User: The target is a monooxygenase, and the site poses a mixed chemical problem: its helices place acidic side chains beside hydrophobic ones, while its loops offer backbone groups for hydrogen bonding. How can a nanobody satisfy all of these?

Target sequence: MHIQVINFGINVSQKDFVAEAEGVAPVFATMPGLIGKYWLGDEENGIYGGVYIWENKEACEAYKSGEVFSAVMTGMGFVDPTSKDFGVIESLTAMTT

Starting nanobody: EVQLLESGGGEVQPGGSLRLSCAASGFTVGVSYMSWYRQAPGKQREWVSTIFARGSINYAESVKGRFTISRDNAKNTLYLQMSSLRAEDTAVYYCAKLDFYIPDGQGSLKRYWGQGTLVTVKP

Modelled complex:
Amino acid sequence: MHIQVINFGINVSQKDFVAEAEGVAPVFATMPGLIGKYWLGDEENGIYGGVYIWENKEACEAYKSGEVFSAVMTGMGFVDPTSKDFGVIESLTAMTT
Amino acid sequence: EVQLLESGGGEVQPGGSLRLSCAASGFTVGVSYMSWYRQAPGKQREWVSTIFARGSINYAESVKGRFTISRDNAKNTLYLQMSSLRAEDTAVYYCAKLDFYIPDGQGSLKRYWGQGTLVTVKP
């Protein structure tokens, strides 16, 4: 299991962001090796993004080499996009799952 | 078949204006993710602006307030109105269609590119 956290600001309303995102959500639902994506929003502070749950690091790296990730980070006009990924500390995680 | 044809490039003085056009066929501009990119000599192609399928618009910080993306659905054409042009805006400008799709059940994106139109801002 490998976790990726993407954050960014937006230049549109949350309503408009959600409406545009609904059109691309099926692409993420079928992304190779993606177990799930939690879509993040903090309307008060204007911070959005996703928590990506990957099967393994290799799936995350394949995504990060692809065109969808390129669009998210450079092609959609998001403000200051960041991507951080983490391995799971399995012994601690097992205690809380 | 997706086809994109850019036009409207040329030489301008600093502070000048140009309107680029991208005539599209094989798909409907008005419900597509459409973008402009540019590539200066010796540099990587960089994103300029996107108009989203539902009409939301974003710009690169370097062009915000100077460039305006728009579309004419009746003519199936994408536009980029450029104003207050600077030497650093010199580049080949490309129209692009961003196709979010699911080949063989696997989510992906394909970009379709036009041939480009050259914009030169003289010193």

Expert: Every verdict on binding here comes from evaluating a modelled complex, so structures and outcomes alike are computed, not measured. Numbering is sequential along each chain, with no antibody scheme.

In the starting model, the binder's CDR2 loop gathers around target Glu20. Its framework residue Trp47 lies against the target stretch from Thr74 to Gly77, and CDR3 covers target Val24, Val27 and Val68.

User: What happens with Phe100 to Trp and Gly105 to Ile, both in CDR3?

Expert: This candidate ranks worse than the starting design, which remains the parent sequence. Phe100 rests on target Val24, Val27 and Met76, while Gly105 only grazes target Thr30. The candidate cannot be placed reliably on the target. A larger ring may crowd the hydrophobic patch, but either edit could be responsible.

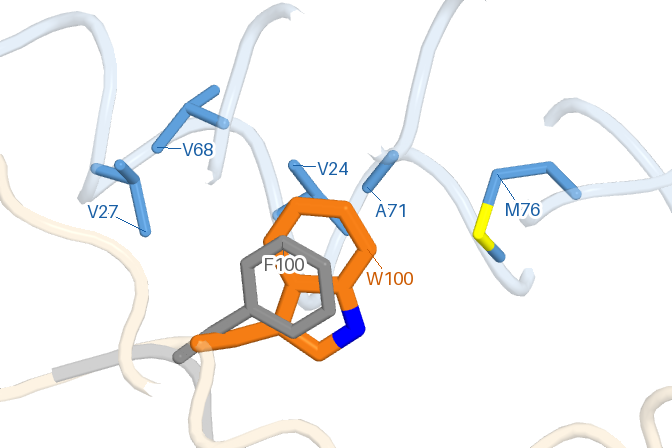
Phe100 to Trp near target Val24, Val27 and Met76, with the old side chain gray, the new one orange and target residues blue. Each close-up shows one of several predicted models, with close polar atoms joined by dashes; the description keeps to bonds found in a majority of the models.

User: And Phe52 to Gln with Gly55 to Asp, in CDR2?

Expert: Predicted binding is reduced. Phe52 lies against target Glu20 and Met76, and the Gly55 backbone hydrogen-bonds to that glutamate. The new contacts are uncertain, but losing an aromatic surface and putting an acid beside another acid are both plausible costs.

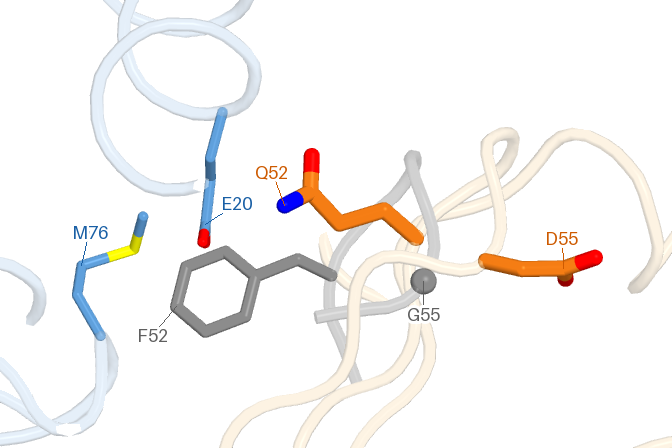
Phe52 to Gln and Gly55 to Asp beside target Glu20 and Met76.

User: How about Asn58 to Asp in CDR2, with Gly105 to Ser?

Expert: The pair is computed to be unfavorable. Asn58 hydrogen-bonds to the backbone of target Met76 and touches Gly77. No dependable arrangement emerges for the candidate. Aspartate lacks the amide's hydrogen-bond donor, which might matter here, though its effect is not separated from the serine's.

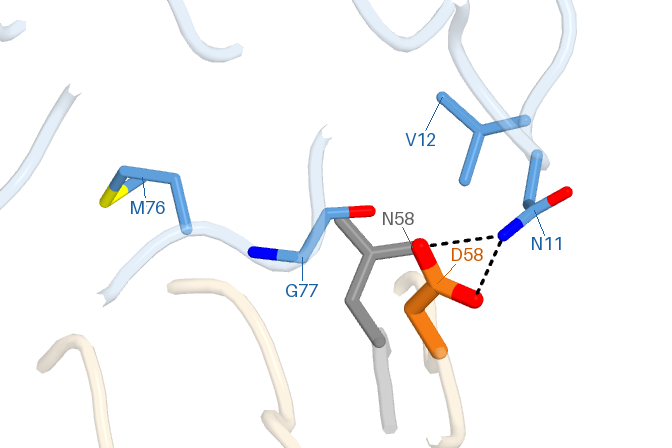
Asn58 to Asp near target Asn11, Val12, Met76 and Gly77.

User: What of Ser35 to Arg in CDR1 and Gln106 to Ile in CDR3?

Expert: Together they are predicted to be damaging. Ser35 just reaches target Gly75, and Gln106 leans on target Pro32. Arginine may be too long for the space beside the target loop, but there is no trustworthy model of the candidate to show it.

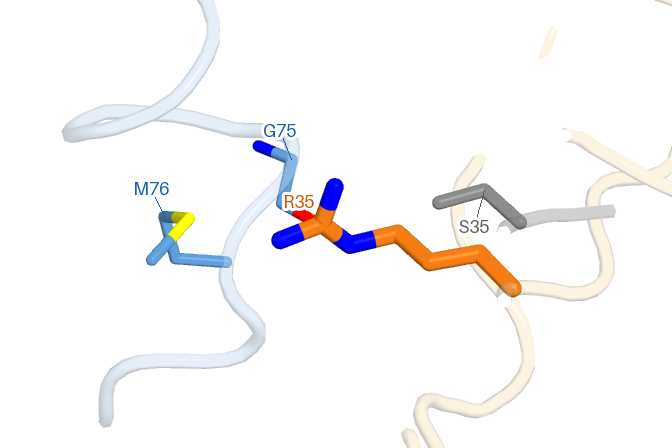
Ser35 to Arg beside target Gly75 and Met76.

User: Suppose CDR2 takes Ala53 to His and Asn58 to Tyr?

Expert: That ranks worse. Ala53 has only a glancing contact with target Glu20, whereas Asn58 bonds to the target backbone at Met76. The candidate's placement is unresolved. A bulky tyrosine may be unable to reproduce that bond, and histidine could contribute too.

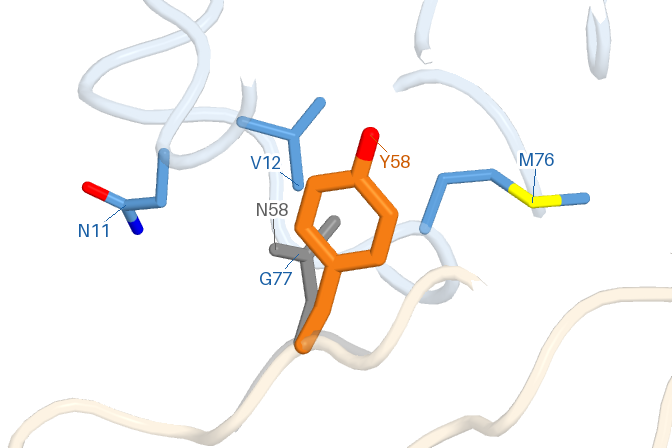
Asn58 to Tyr near target Asn11, Val12, Met76 and Gly77.

User: What does Gly107 to Gln do alone, in CDR3?

Expert: It reduces predicted binding. Gly107 makes a backbone-to-backbone hydrogen bond with target Thr30, and the glutamine version yields no convincing complex. Glycine probably permits a close approach or a loop shape that a side chain hinders.

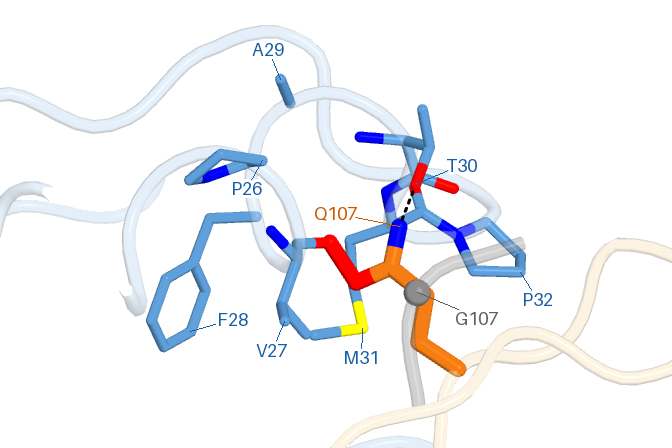
Gly107 to Gln beside the target stretch from Pro26 to Pro32.

User: And Ile102 to Glu, in the same loop?

Expert: The edit is computed to be unfavorable, so the parent sequence is still the starting one. Ile102 covers target Pro26, Val27 and Thr30. Where glutamate would sit is unclear, but burying a charge on this largely nonpolar surface is likely to be costly.

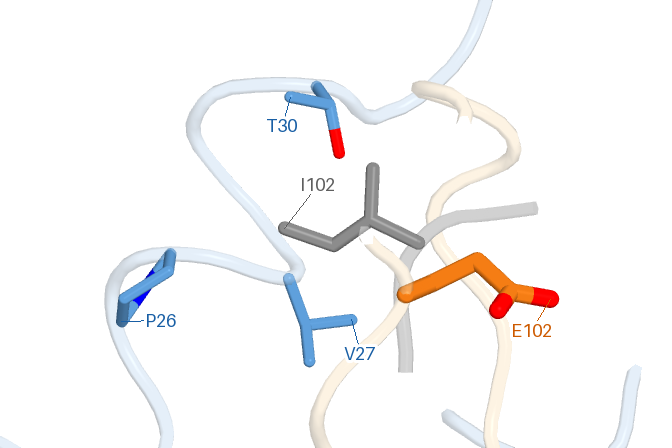
Ile102 to Glu against target Pro26, Val27 and Thr30.

User: How do Ala53 to Pro and Ser56 to Thr fare, in CDR2?

Expert: This candidate ranks far better and becomes the parent sequence. Thr56 keeps serine's backbone and side-chain hydrogen bonds to target Glu20 and adds contact with target Val12, which suits its extra methyl group. Pro53, like alanine, only brushes Glu20, but may stiffen the loop. Neither edit can be credited alone.

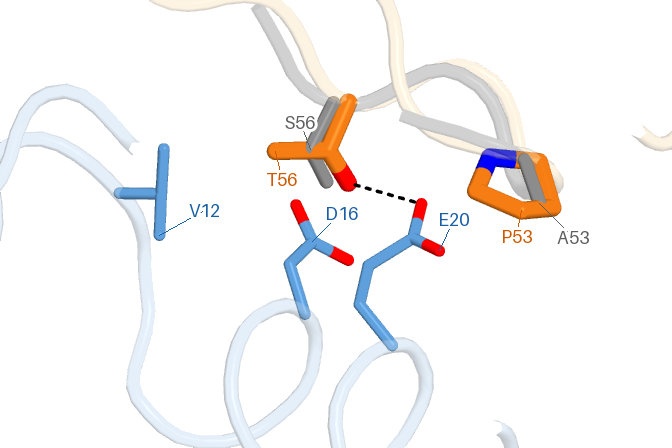
Ser56 to Thr and Ala53 to Pro near target Val12, Asp16 and Glu20.

User: What about Arg54 to Lys in CDR2, with Arg111 to Tyr in CDR3?

Expert: Predicted binding is improved, and both edits are carried forward. Lys54 retains arginine's contacts with target Ala19 and Glu20, adding a hydrogen bond to the Ala19 backbone and a salt bridge to target Glu22. Position 111 trades its salt bridge with target Glu67 for packing, and binder Trp47 loses touch with target Thr74. The lysine's gains may outweigh those losses, although tyrosine could also help.

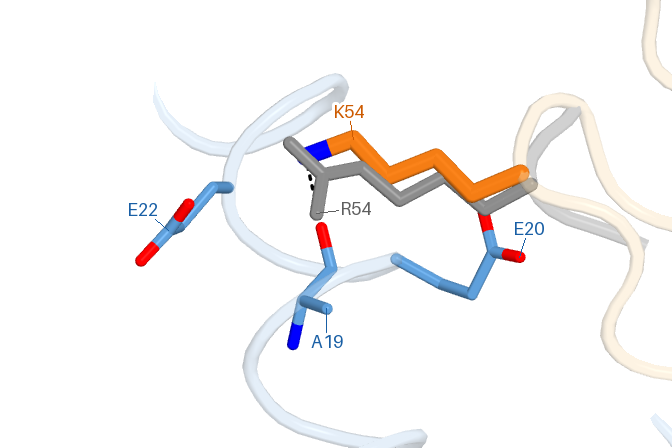
Arg54 to Lys beside target Ala19, Glu20 and Glu22.

User: And Leu109 to Trp with Tyr111 to Leu, in CDR3?

Expert: They are predicted to be severely damaging. In the parent sequence, Leu109 sits against target Glu67 and Val68, and Tyr111 also rests on Glu67. The candidate has no well-defined binding mode. Tryptophan may be too large here, and removing the tyrosine ring may add to the cost.

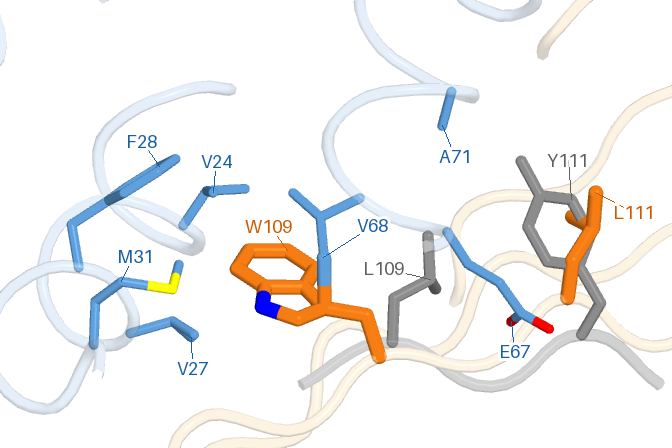
Leu109 to Trp and Tyr111 to Leu near target Val27, Met31, Glu67 and Val68.

User: What comes of Ser108 to Leu and Tyr111 to Lys, also in CDR3?

Expert: The candidate ranks far worse. Lys111 restores a salt bridge to target Glu67, while Leu108, like serine, scarcely meets target Val27 and Val68. These contacts do not explain the drop, but they show that a new charge pair does not guarantee a better prediction.

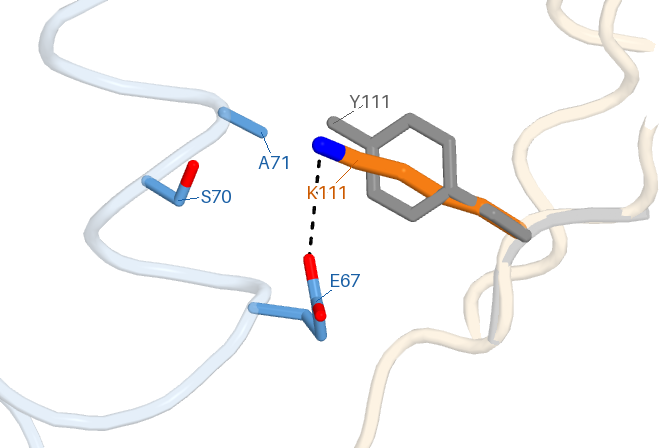
Tyr111 to Lys near target Glu67, Ser70 and Ala71.

User: How about Gly55 to Asn and Thr56 to Val?

Expert: Predicted binding is greatly reduced. Position 55 loses its backbone hydrogen bond to target Glu20. Val56 keeps its own backbone bond and touches target Val12, Asp16 and Glu20, but has no hydroxyl to offer the glutamate. Binder Tyr33 also loses its bond to the Glu20 backbone, while Trp47 regains target Thr74. The added packing apparently cannot replace the CDR2 hydrogen bonds.

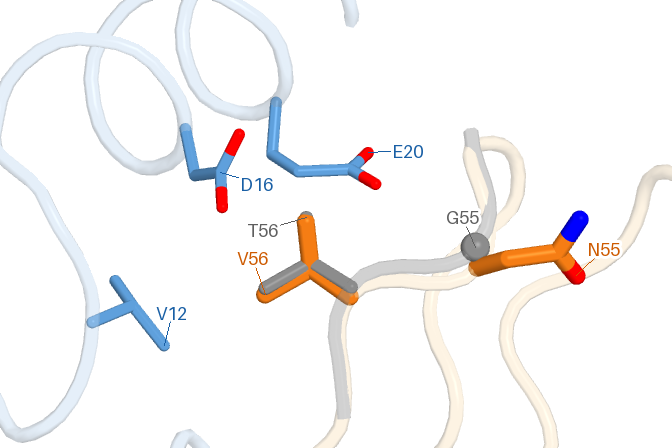
Thr56 to Val and Gly55 to Asn near target Val12, Asp16 and Glu20.

User: What happens with Phe52 to Asn and Leu109 to Arg?

Expert: This pair is computed to be highly unfavorable. Phe52 normally meets target Glu20 and Met76, and Leu109 meets target Glu67 and Val68. The candidate's geometry is uncertain. Although arginine could in principle pair with Glu67, both edits put polar groups where hydrophobic ones fit, which may explain the result.

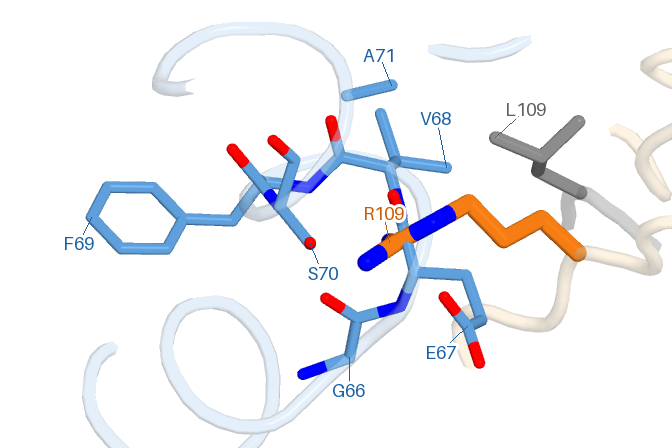
Leu109 to Arg, overlaid on the parent sequence's pose, beside target Glu67, Val68 and Ala71.

User: And Pro53 back to Ala, with Thr56 to Ala?

Expert: That ranks far worse. Ala56 keeps packing and a backbone bond with target Glu20, but loses the side-chain bond and the contact with target Val12. Ala53 gains a backbone bond to Glu20, evidently without compensating. As with valine, the missing hydroxyl at 56 is a suspect, though losing proline may matter as well.

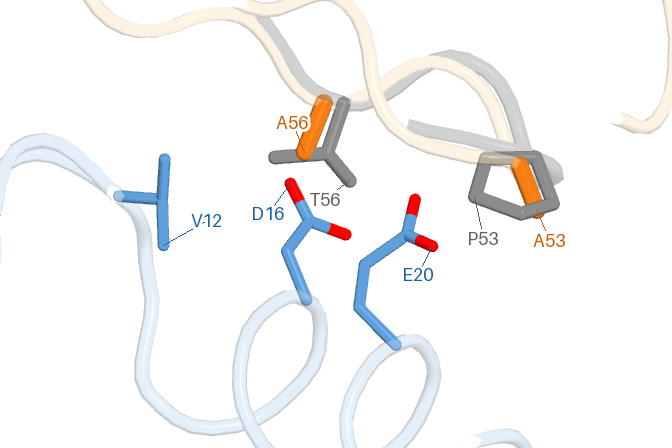
Thr56 to Ala and Pro53 to Ala near target Val12, Asp16 and Glu20.

User: What does Tyr33 to Val do, in CDR1?

Expert: It is predicted to be very damaging. Tyr33 lies on target Val24 and hydrogen-bonds to the backbone of target Glu20. With valine, the complex cannot be modelled with confidence. The short side chain probably cannot fill the space the ring occupies.

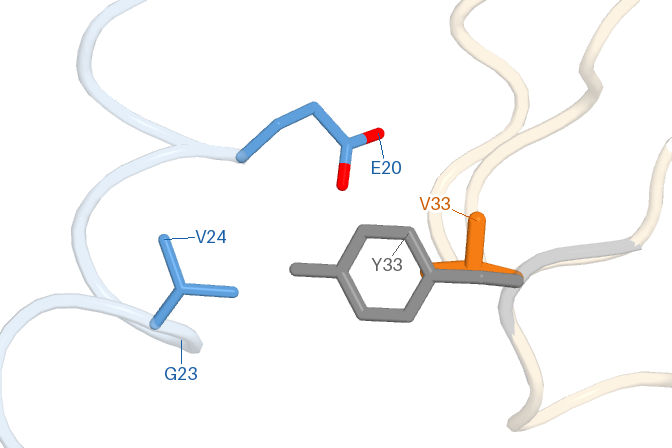
Tyr33 to Val, overlaid on the parent sequence's pose, near target Glu20, Gly23 and Val24.

User: What about Pro103 to Glu, in CDR3?

Expert: The edit is predicted to be advantageous and joins the parent sequence. Neither residue makes a lasting contact with the target, and binder Tyr33 loses its hydrogen bond to target Glu20, so the contacts do not account for the gain. A change in loop flexibility is one possibility.

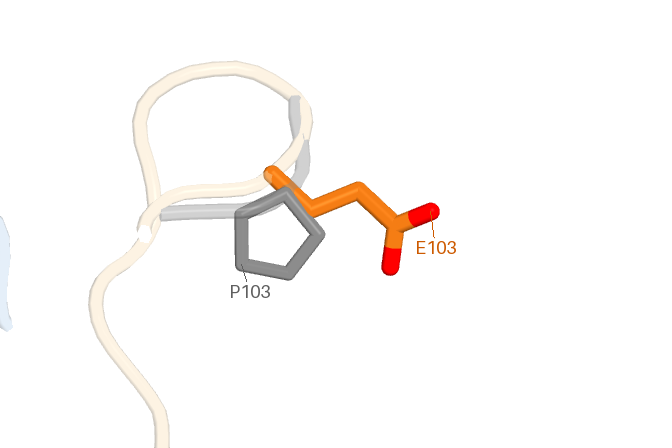
Pro103 to Glu, with no target residue near enough to be drawn.

User: How does Leu109 to Phe fare?

Expert: Predicted binding is sharply reduced. The ring leaves target Glu67, keeps Val68 and reaches target Val24, Val27, Phe28 and Met31. Binder Tyr33 and Tyr111 gain contacts too. However, binder Trp47 and Thr50 lose their hydrogen bonds to the backbone of target Gly75, and Asn58 slips off target Gly77. The larger side chain may shift the binder away from that loop.

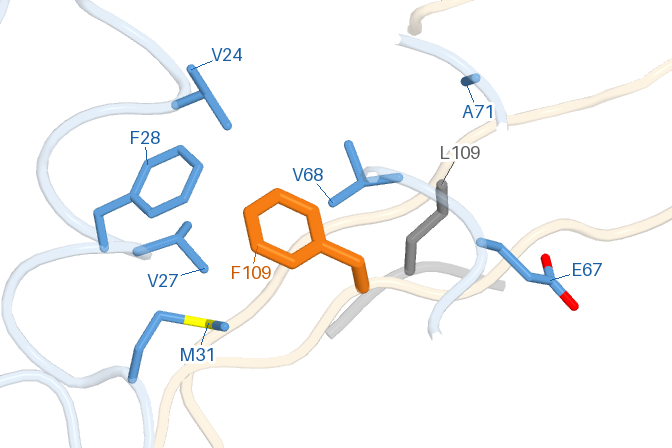
Leu109 to Phe among target Val24, Val27, Phe28, Met31 and Val68.

User: And Gln106 to Tyr with Gly107 to Leu?

Expert: The combination is computed to be strongly unfavorable. Leu107 reaches target Val27, Phe28, Met31 and Val68 but gives up glycine's hydrogen bonding to target Thr30, and Tyr106 only skims target Pro32 and Ala62. Among other shifts, binder Thr50, Phe100 and Ile102 lose target Gly75, Val27 and Pro26, respectively. Together with the glutamine result, this suggests that position 107 needs glycine.

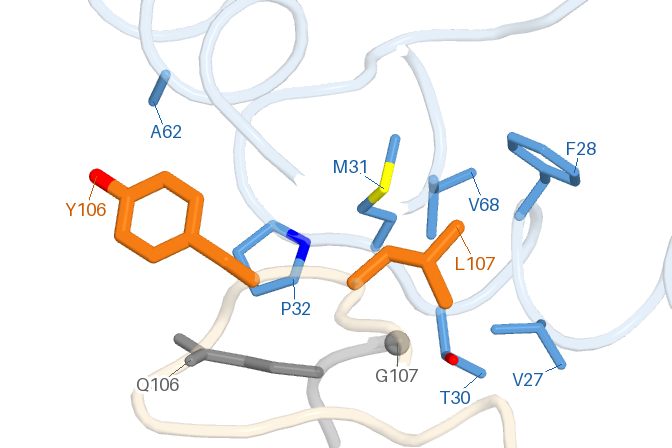
Gly107 to Leu and Gln106 to Tyr near target Val27, Thr30, Met31 and Pro32.

User: What happens with Leu109 to Asn?

Expert: It ranks far worse. Asn109 still touches target Val68 but no longer Glu67. Elsewhere, binder Tyr33, Phe100 and Tyr111 gain contacts with target Glu20, Val68 and Ala71, respectively, without rescuing the candidate. A polar amide is probably a poor substitute for leucine beside this hydrophobic surface.

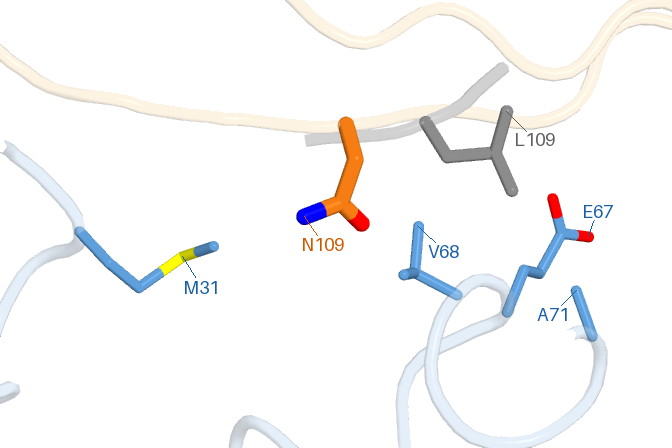
Leu109 to Asn near target Met31, Glu67, Val68 and Ala71.

User: Which design is best overall?

Expert: It is the one carrying Ala53 to Pro, Arg54 to Lys, Ser56 to Thr, Pro103 to Glu and Arg111 to Tyr. It ranks far better than the start, and its interface is predicted with confidence.

Final sequence: EVQLLESGGGEVQPGGSLRLSCAASGFTVGVSYMSWYRQAPGKQREWVSTIFPKGTINYAESVKGRFTISRDNAKNTLYLQMSSLRAEDTAVYYCAKLDFYIEDGQGSLKYYWGQGTLVTVKP

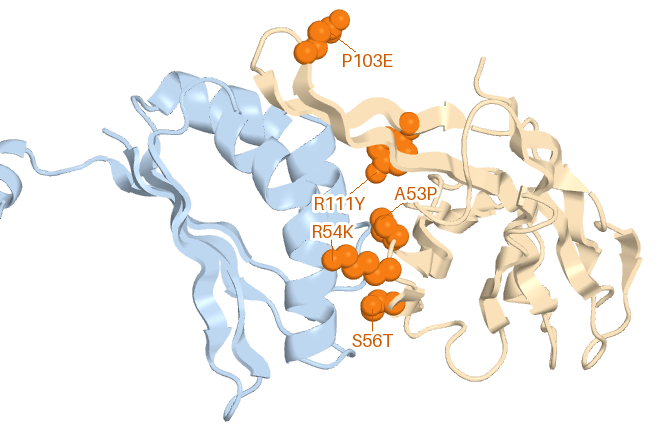
The whole final complex, with the target pale blue, the binder pale orange and side chains that differ from the start as orange spheres.

User: So what does this target want from a binder?

Expert: Around target Glu20, the predictions favor hydrogen-bond donors from CDR2: the backbone of positions 54 to 56 and the hydroxyl of Thr56, with Lys54 reaching target Glu22. Pro53 and Tyr111 accompany these in the best design, though their separate contributions are unknown, and Glu103 is favored without steady contact.

Over the hydrophobic surface, they favor aromatic rings at binder positions 33, 52 and 100, isoleucine at 102 and leucine at 109, with single edits supporting Tyr33, Ile102 and Leu109. They also favor keeping the bonds to the target backbone, from Gly107 to target Thr30 and from Trp47, Thr50 and Asn58 to the target loop spanning Gly75 to Gly77.

The predictions argue against a side chain at 107, an acid at 102, a polar or bulkier residue at 109, and extra packing that comes at the expense of those hydrogen bonds.